Client: A histidine stands out at this site, at the start of a helix just after a glycine-containing loop. The target is an NAD(P)-dependent oxidoreductase from an unclassified Mesoplasma: MNKQVLVIGANGHLGQMVVQDLLQNNAKVVTLTRKPFKVTNTTDIVGDPKNYDDVKKAATEVDAIISTVGAGSIDELIAIATNVAKVAAEIKVPLIWSAGAGTLIQKDGTRLIDQPQSNFPAPLAAAIFGHAKVKDLFPTIDELNYVFVSPAFTLDLERPEHSFKLEVTDQVLYNKDDESIIGYLTQAKILVYLVDHYQDYLNKQITSVETD

The starting binder is a nanobody, numbered sequentially rather than by an antibody scheme: QVQLQESGGGLVAAGGSLRLSCAASGNIVGIPQMGWYRQAPGKERELVASIIGGTYTIYADSVKGRFTISRDNAKNTVYLAMASLKPEDTAVYYCAANNLDGWGADDPKPDFYLYWGQGTQVTVSS

Consultant: That is target His13. None of these binders has been made or tested, so all structures and outcomes are predictions. Each trial is compared with the template, the best design so far.

Client: The first trial changes Pro32 to Leu in CDR1 and Asp106 to Ser in CDR3. Pro32 grazes target His13 and Tyr184, while Asp106 hydrogen-bonds to target Asn11 and the Arg34 backbone. Is this predicted to be the better binder?

Consultant: No, predicted worse, with no reliable binding pose. Serine may be too short for the aspartate's bonds, but either substitution could be responsible.

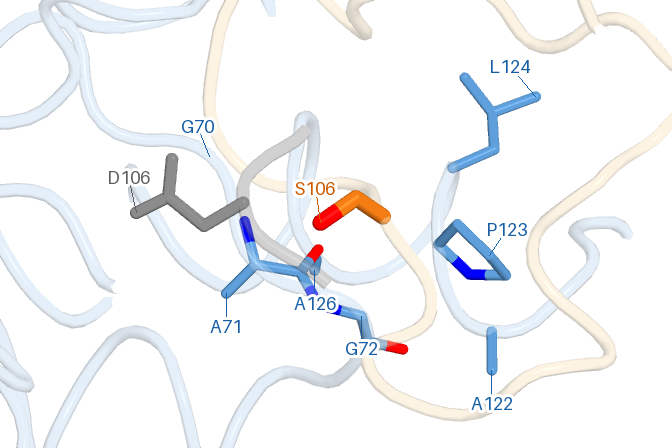
Asp106 to Ser, overlaid on the template's pose near target Gly70 to Gly72 and Pro123, with the old side chain gray, the new one orange and target residues blue. These views use one predicted model apiece and draw its polar contacts as dashes; the text goes by what most predictions agree on, which may be fewer bonds.

Client: Asp111 in CDR3 has no steady target contact. Is Asp111 to Glu likely to gain or lose affinity?

Consultant: Likely to gain, and it becomes the template. Glutamate keeps the charge and reaches farther, just brushing target Pro123, though so faint a contact hardly explains the gain.

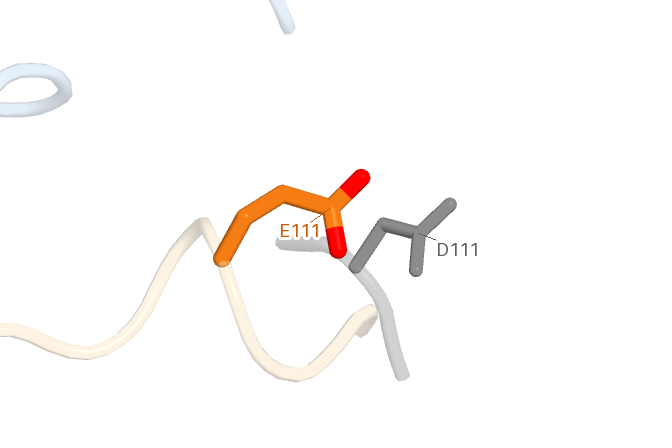
Asp111 to Glu, with no target residue close enough to draw.

Client: Take Asp101 to Tyr with Glu111 to Ser, both in CDR3. Asp101 lies against target Gly12, His13 and Tyr184 and hydrogen-bonds to the His13 and Leu14 backbone; Glu111 brushes target Pro123. Suppose I claim this binds better.

Consultant: I disagree; it is predicted to bind far worse, and its placement is uncertain. A helix's first turn exposes backbone NH groups that suit a carboxylate, so losing Asp101 is the likelier cause, although this trial doesn't isolate it.

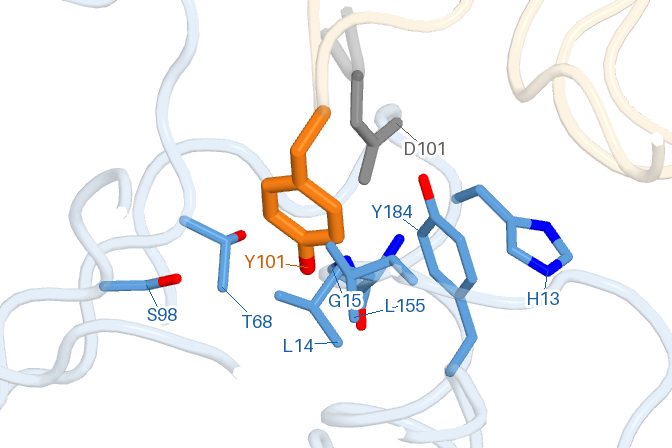
Asp101 to Tyr, overlaid on the template's pose near target His13, Leu14 and Tyr184.

Client: Would I regret ordering Ile28 to Thr in CDR1 with Gly54 to Leu in CDR2? Neither original residue steadily touches the target.

Consultant: No, predicted binding improves, and both carry forward. Thr28 still makes no steady contact, Leu54 lightly meets target Leu157 and Glu158, and binder Pro32 eases off target His13. A little added nonpolar contact may help, but the credit can't be divided.

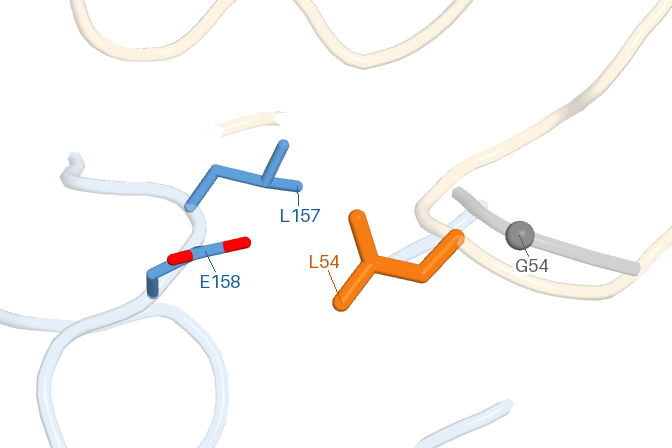
Gly54 to Leu beside target Leu157 and Glu158.

Client: Trp103 in CDR3 rests on target Gly70. Is Trp103 to Glu predicted to be the better binder?

Consultant: No, predicted far worse, even though Glu103 hydrogen-bonds to the backbone of target Ala71 and Gly72. Binder Phe112 also replaces Leu114 against target Pro123. Perhaps stripping water from a charge here costs more than those bonds repay.

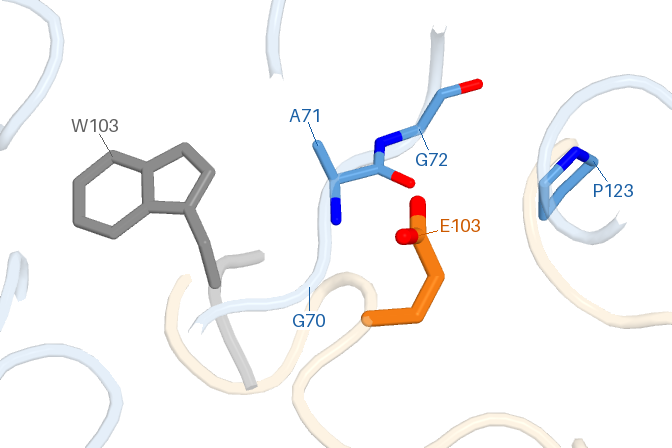
Trp103 to Glu near target Gly70, Ala71, Gly72 and Pro123, with the template overlaid on the new pose.

Client: Assess Asp101 to Gly alone, replacing the aspartate that bonds to the backbone of target His13 and Leu14.

Consultant: Likely to lose a great deal of affinity, and no convincing pose emerges. Glycine adds no bulk, so the missing carboxylate is a plausible cause shared with the tyrosine variant.

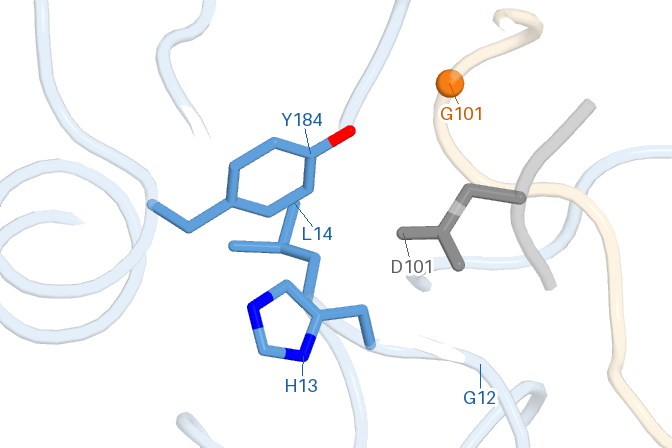
Asp101 to Gly, overlaid on the template's pose near target Gly12, His13, Leu14 and Tyr184.

Client: In CDR3, Asn99 has no steady contact and Ala105 sits against target Asn11. My claim is that Asn99 to Tyr with Ala105 to Arg beats the template. Do you agree?

Consultant: I disagree; modelled binding is far worse, without a dependable pose. Arginine may not fit where alanine does, though the tyrosine could also contribute.

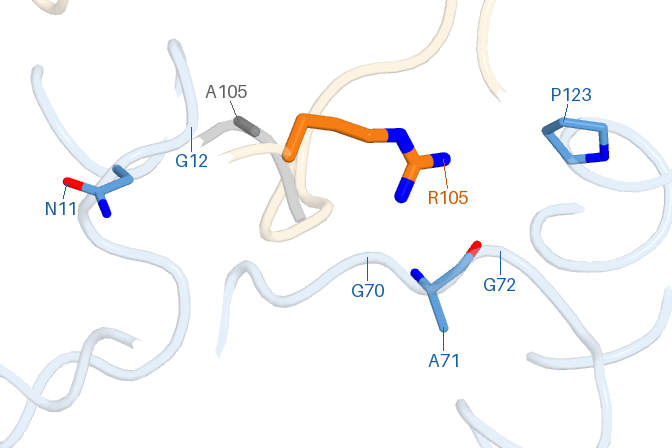
Ala105 to Arg near target Asn11, Gly12 and Gly70 to Gly72.

Client: Would I regret pairing Ala105 to Arg with Pro32 to Ile instead? The alanine touches target Asn11, and the proline skims target His13 and Tyr184.

Consultant: Probably; predicted binding gets far worse, and again the pose is unresolved. Arg105 is common to both losses, which suggests crowding near target Asn11, but it never appears alone.

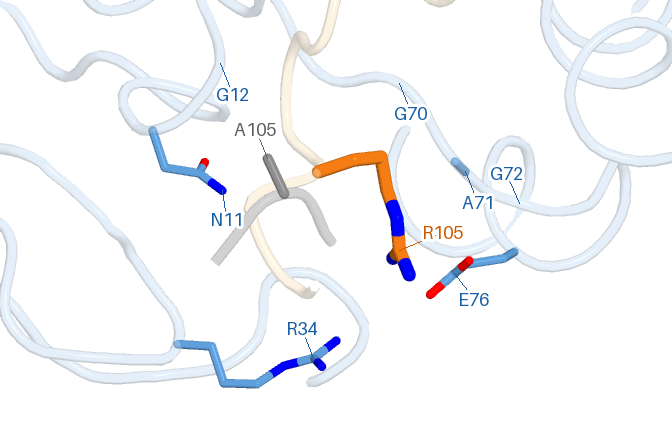
Ala105 to Arg, overlaid on the template's pose near target Asn11, Gly12, Arg34 and Gly70.

Client: Consider Leu54 to Trp in CDR2 with Gly104 to Ala in CDR3. Leu54 grazes target Leu157 and Glu158, and Gly104 has no steady partner. Is this predicted to be better?

Consultant: No, predicted worse. Trp54 lies against target His13 and Leu157, and Ala104 just reaches target Arg34 and Gly70. These added contacts don't explain the loss.

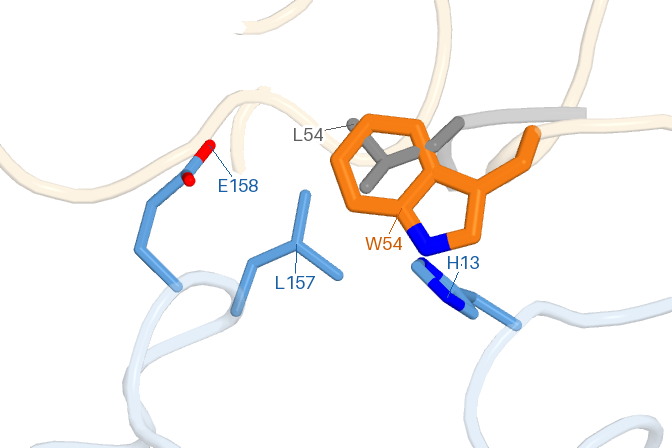
Leu54 to Trp beside target His13, Leu157 and Glu158.

Client: Asp106 nestles against target Asn11 and Arg34, bonding to the arginine's backbone. Is Asp106 to Tyr likely to gain or lose affinity?

Consultant: Likely to lose heavily, with no trustworthy pose. A large neutral ring probably can't replace a compact acid beside that positively charged arginine.

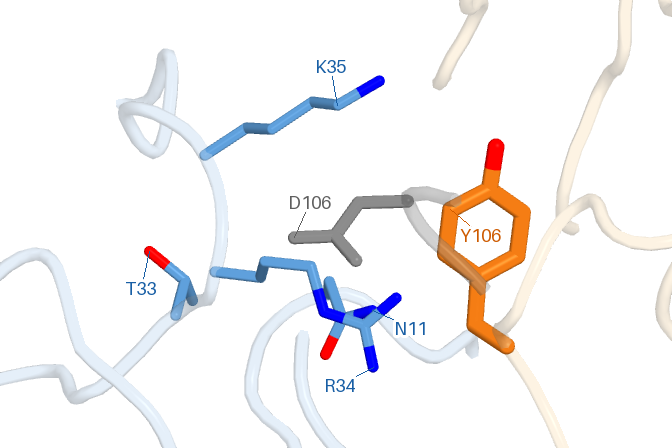
Asp106 to Tyr, overlaid on the template's pose near target Asn11, Thr33, Arg34 and Lys35.

Client: Ile52 in CDR2 contacts target Gly12 and His13, and Leu100 in CDR3 contacts target Pro123. Say I claim that Ile52 to Thr with Leu100 to Tyr binds better.

Consultant: I agree, it is predicted to, and this becomes the template. Thr52 stays on target Gly12, and its backbone hydrogen-bonds to target Gln16, which binder Tyr56 no longer touches. Tyr100 leans on target Leu124.

Elsewhere, binder Val29 gains a backbone-to-backbone hydrogen bond with target Leu157, and binder Pro32 and Ile58 settle against target His13 and Lys35, respectively. The whole interface may seat better, though neither substitution can take sole credit.

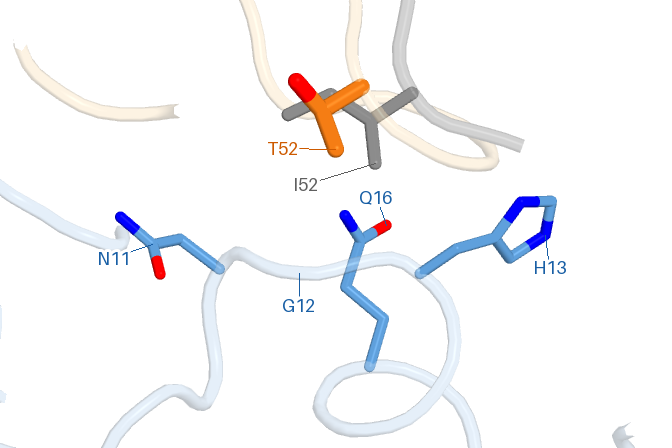
Ile52 to Thr near target Asn11, Gly12, His13 and Gln16.

Client: Trp103 now rests on target Pro123. Is Trp103 to Gly something I'd regret ordering?

Consultant: No, computed binding improves, so it joins the template. Gly103 only skims target Gly70 to Gly72. Binder Tyr100 gains a hydrogen bond to the target's Pro123 backbone, while binder Asp101 loses touch with target Tyr184. Removing the ring may let CDR3 settle without the charge that glutamate brings.

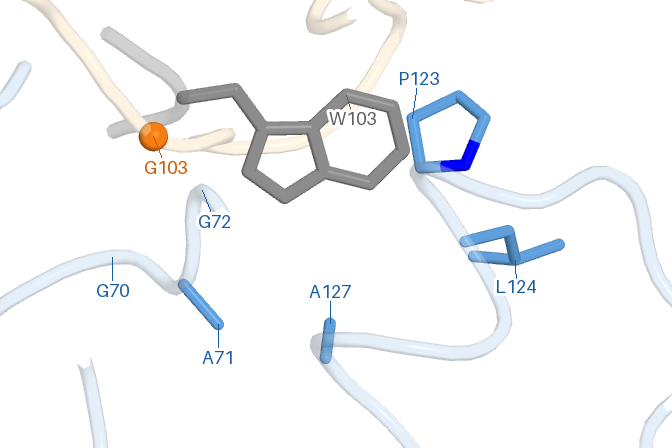
Trp103 to Gly near target Gly70 to Gly72, Pro123 and Leu124.

Client: Tyr56 in CDR2 lies against target Asn11 and Phe37. Is Tyr56 to Leu predicted to be the better binder?

Consultant: No, predicted far worse. Leucine keeps target Asn11 but misses Phe37, and binder Asp101 and Ala105 lose their packing against target Gly12 and Asn11, respectively. The aromatic ring may brace the neighbouring contacts.

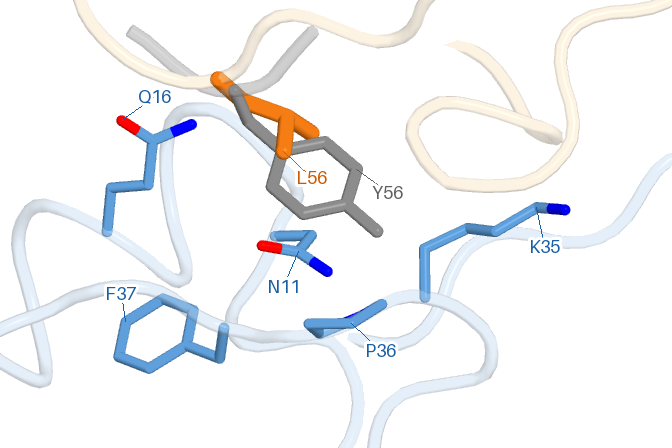
Tyr56 to Leu near target Asn11, Pro36 and Phe37.

Client: Assess Tyr56 to Arg, replacing that same ring against target Asn11 and Phe37.

Consultant: Likely to lose much affinity. Arg56 hydrogen-bonds to target Asn11 and the Pro36 backbone, and binder Thr52 gains target His13. But the Phe37 contact goes, as does a salt bridge between binder Asp106 and target Arg34. The new polar bonds apparently don't compensate.

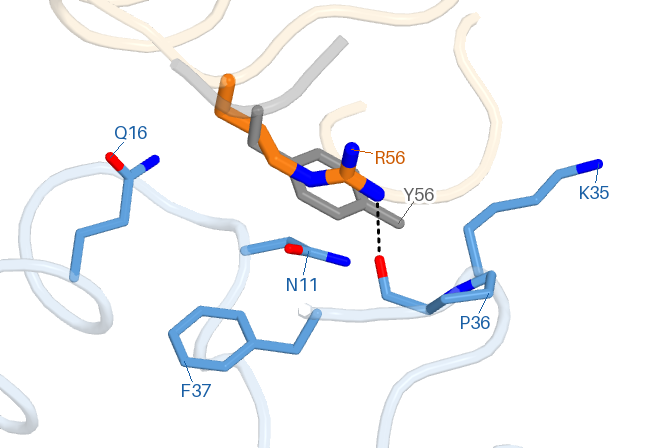
Tyr56 to Arg near target Asn11, Pro36 and Phe37.

Client: Tyr56 touches target Asn11 and Phe37, and Phe112 in CDR3 touches target Gly72. I claim Tyr56 to Asn with Phe112 to Trp is better. Agree or disagree?

Consultant: Disagree; it is expected to bind worse. Asn56 and Trp112 hydrogen-bond to the backbones of target Asn11 and Gly72, respectively, and binder Thr55 bonds to target Gln16. However, binder Ile58 leaves target Lys35, and binder Asp101 leaves target Gly12. Losing target Phe37 is common to all three Tyr56 replacements and may matter most; the effect of Trp112 alone is unknown.

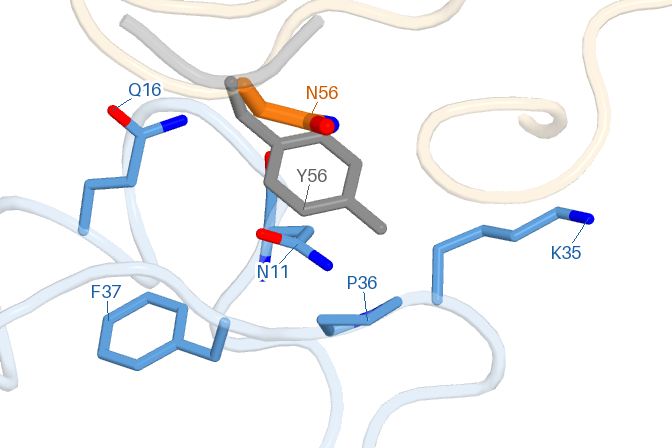
Tyr56 to Asn near target Asn11, Gln16 and Phe37.

Client: Asp106 now hydrogen-bonds to target Asn11 and the Arg34 backbone, touches Lys35 and forms a salt bridge with Arg34. Would I regret Asp106 to Asn?

Consultant: Probably; predicted binding gets far worse, leaving no credible pose. Asparagine has nearly the same shape but is neutral and swaps an acceptor for a donor, which suggests the carboxylate itself matters.

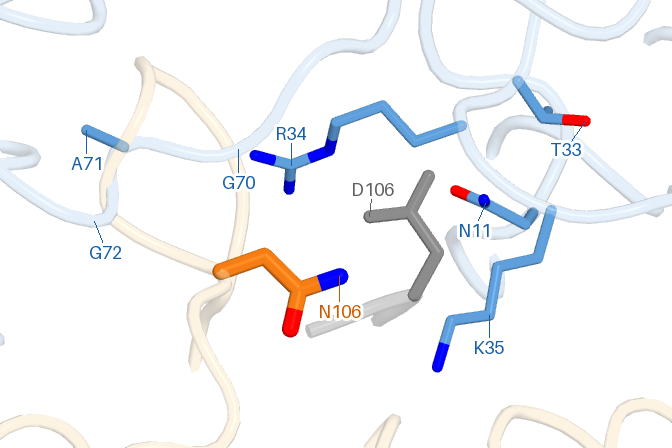
Asp106 to Asn, overlaid on the template's pose near target Asn11, Arg34 and Lys35.

Client: Which design comes out best?

Consultant: The one combining Ile28 to Thr, Ile52 to Thr, Gly54 to Leu, Leu100 to Tyr, Trp103 to Gly and Asp111 to Glu. It is predicted to bind far better than the start, with a confidently modelled interface: QVQLQESGGGLVAAGGSLRLSCAASGNTVGIPQMGWYRQAPGKERELVASITGLTYTIYADSVKGRFTISRDNAKNTVYLAMASLKPEDTAVYYCAANNYDGGGADDPKPEFYLYWGQGTQVTVSS

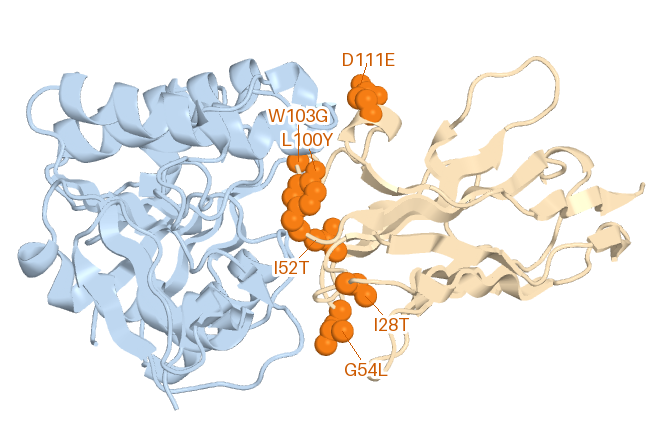
The whole final complex, with the target pale blue, the binder pale orange and side chains that differ from the start as orange spheres.

Client: So what does this target want from a binder?

Consultant: The predictions favor two aspartates in CDR3: Asp101 at the helix backbone of target His13 and Leu14, and Asp106 at target Asn11 and Arg34. They also favor aromatic Tyr56 against target Asn11 and Phe37, glycine at binder position 103, and probably a small residue at 105. Binder Thr52 and Tyr100 are favored as a pair, meeting target Gly12 and Gln16, and Pro123 and Leu124, respectively.

They argue against removing either carboxylate or the ring at 56, placing glutamate at 103, and probably arginine at 105. Extra hydrogen bonds alone are a poor guide, since several variants gain them and still lose predicted affinity.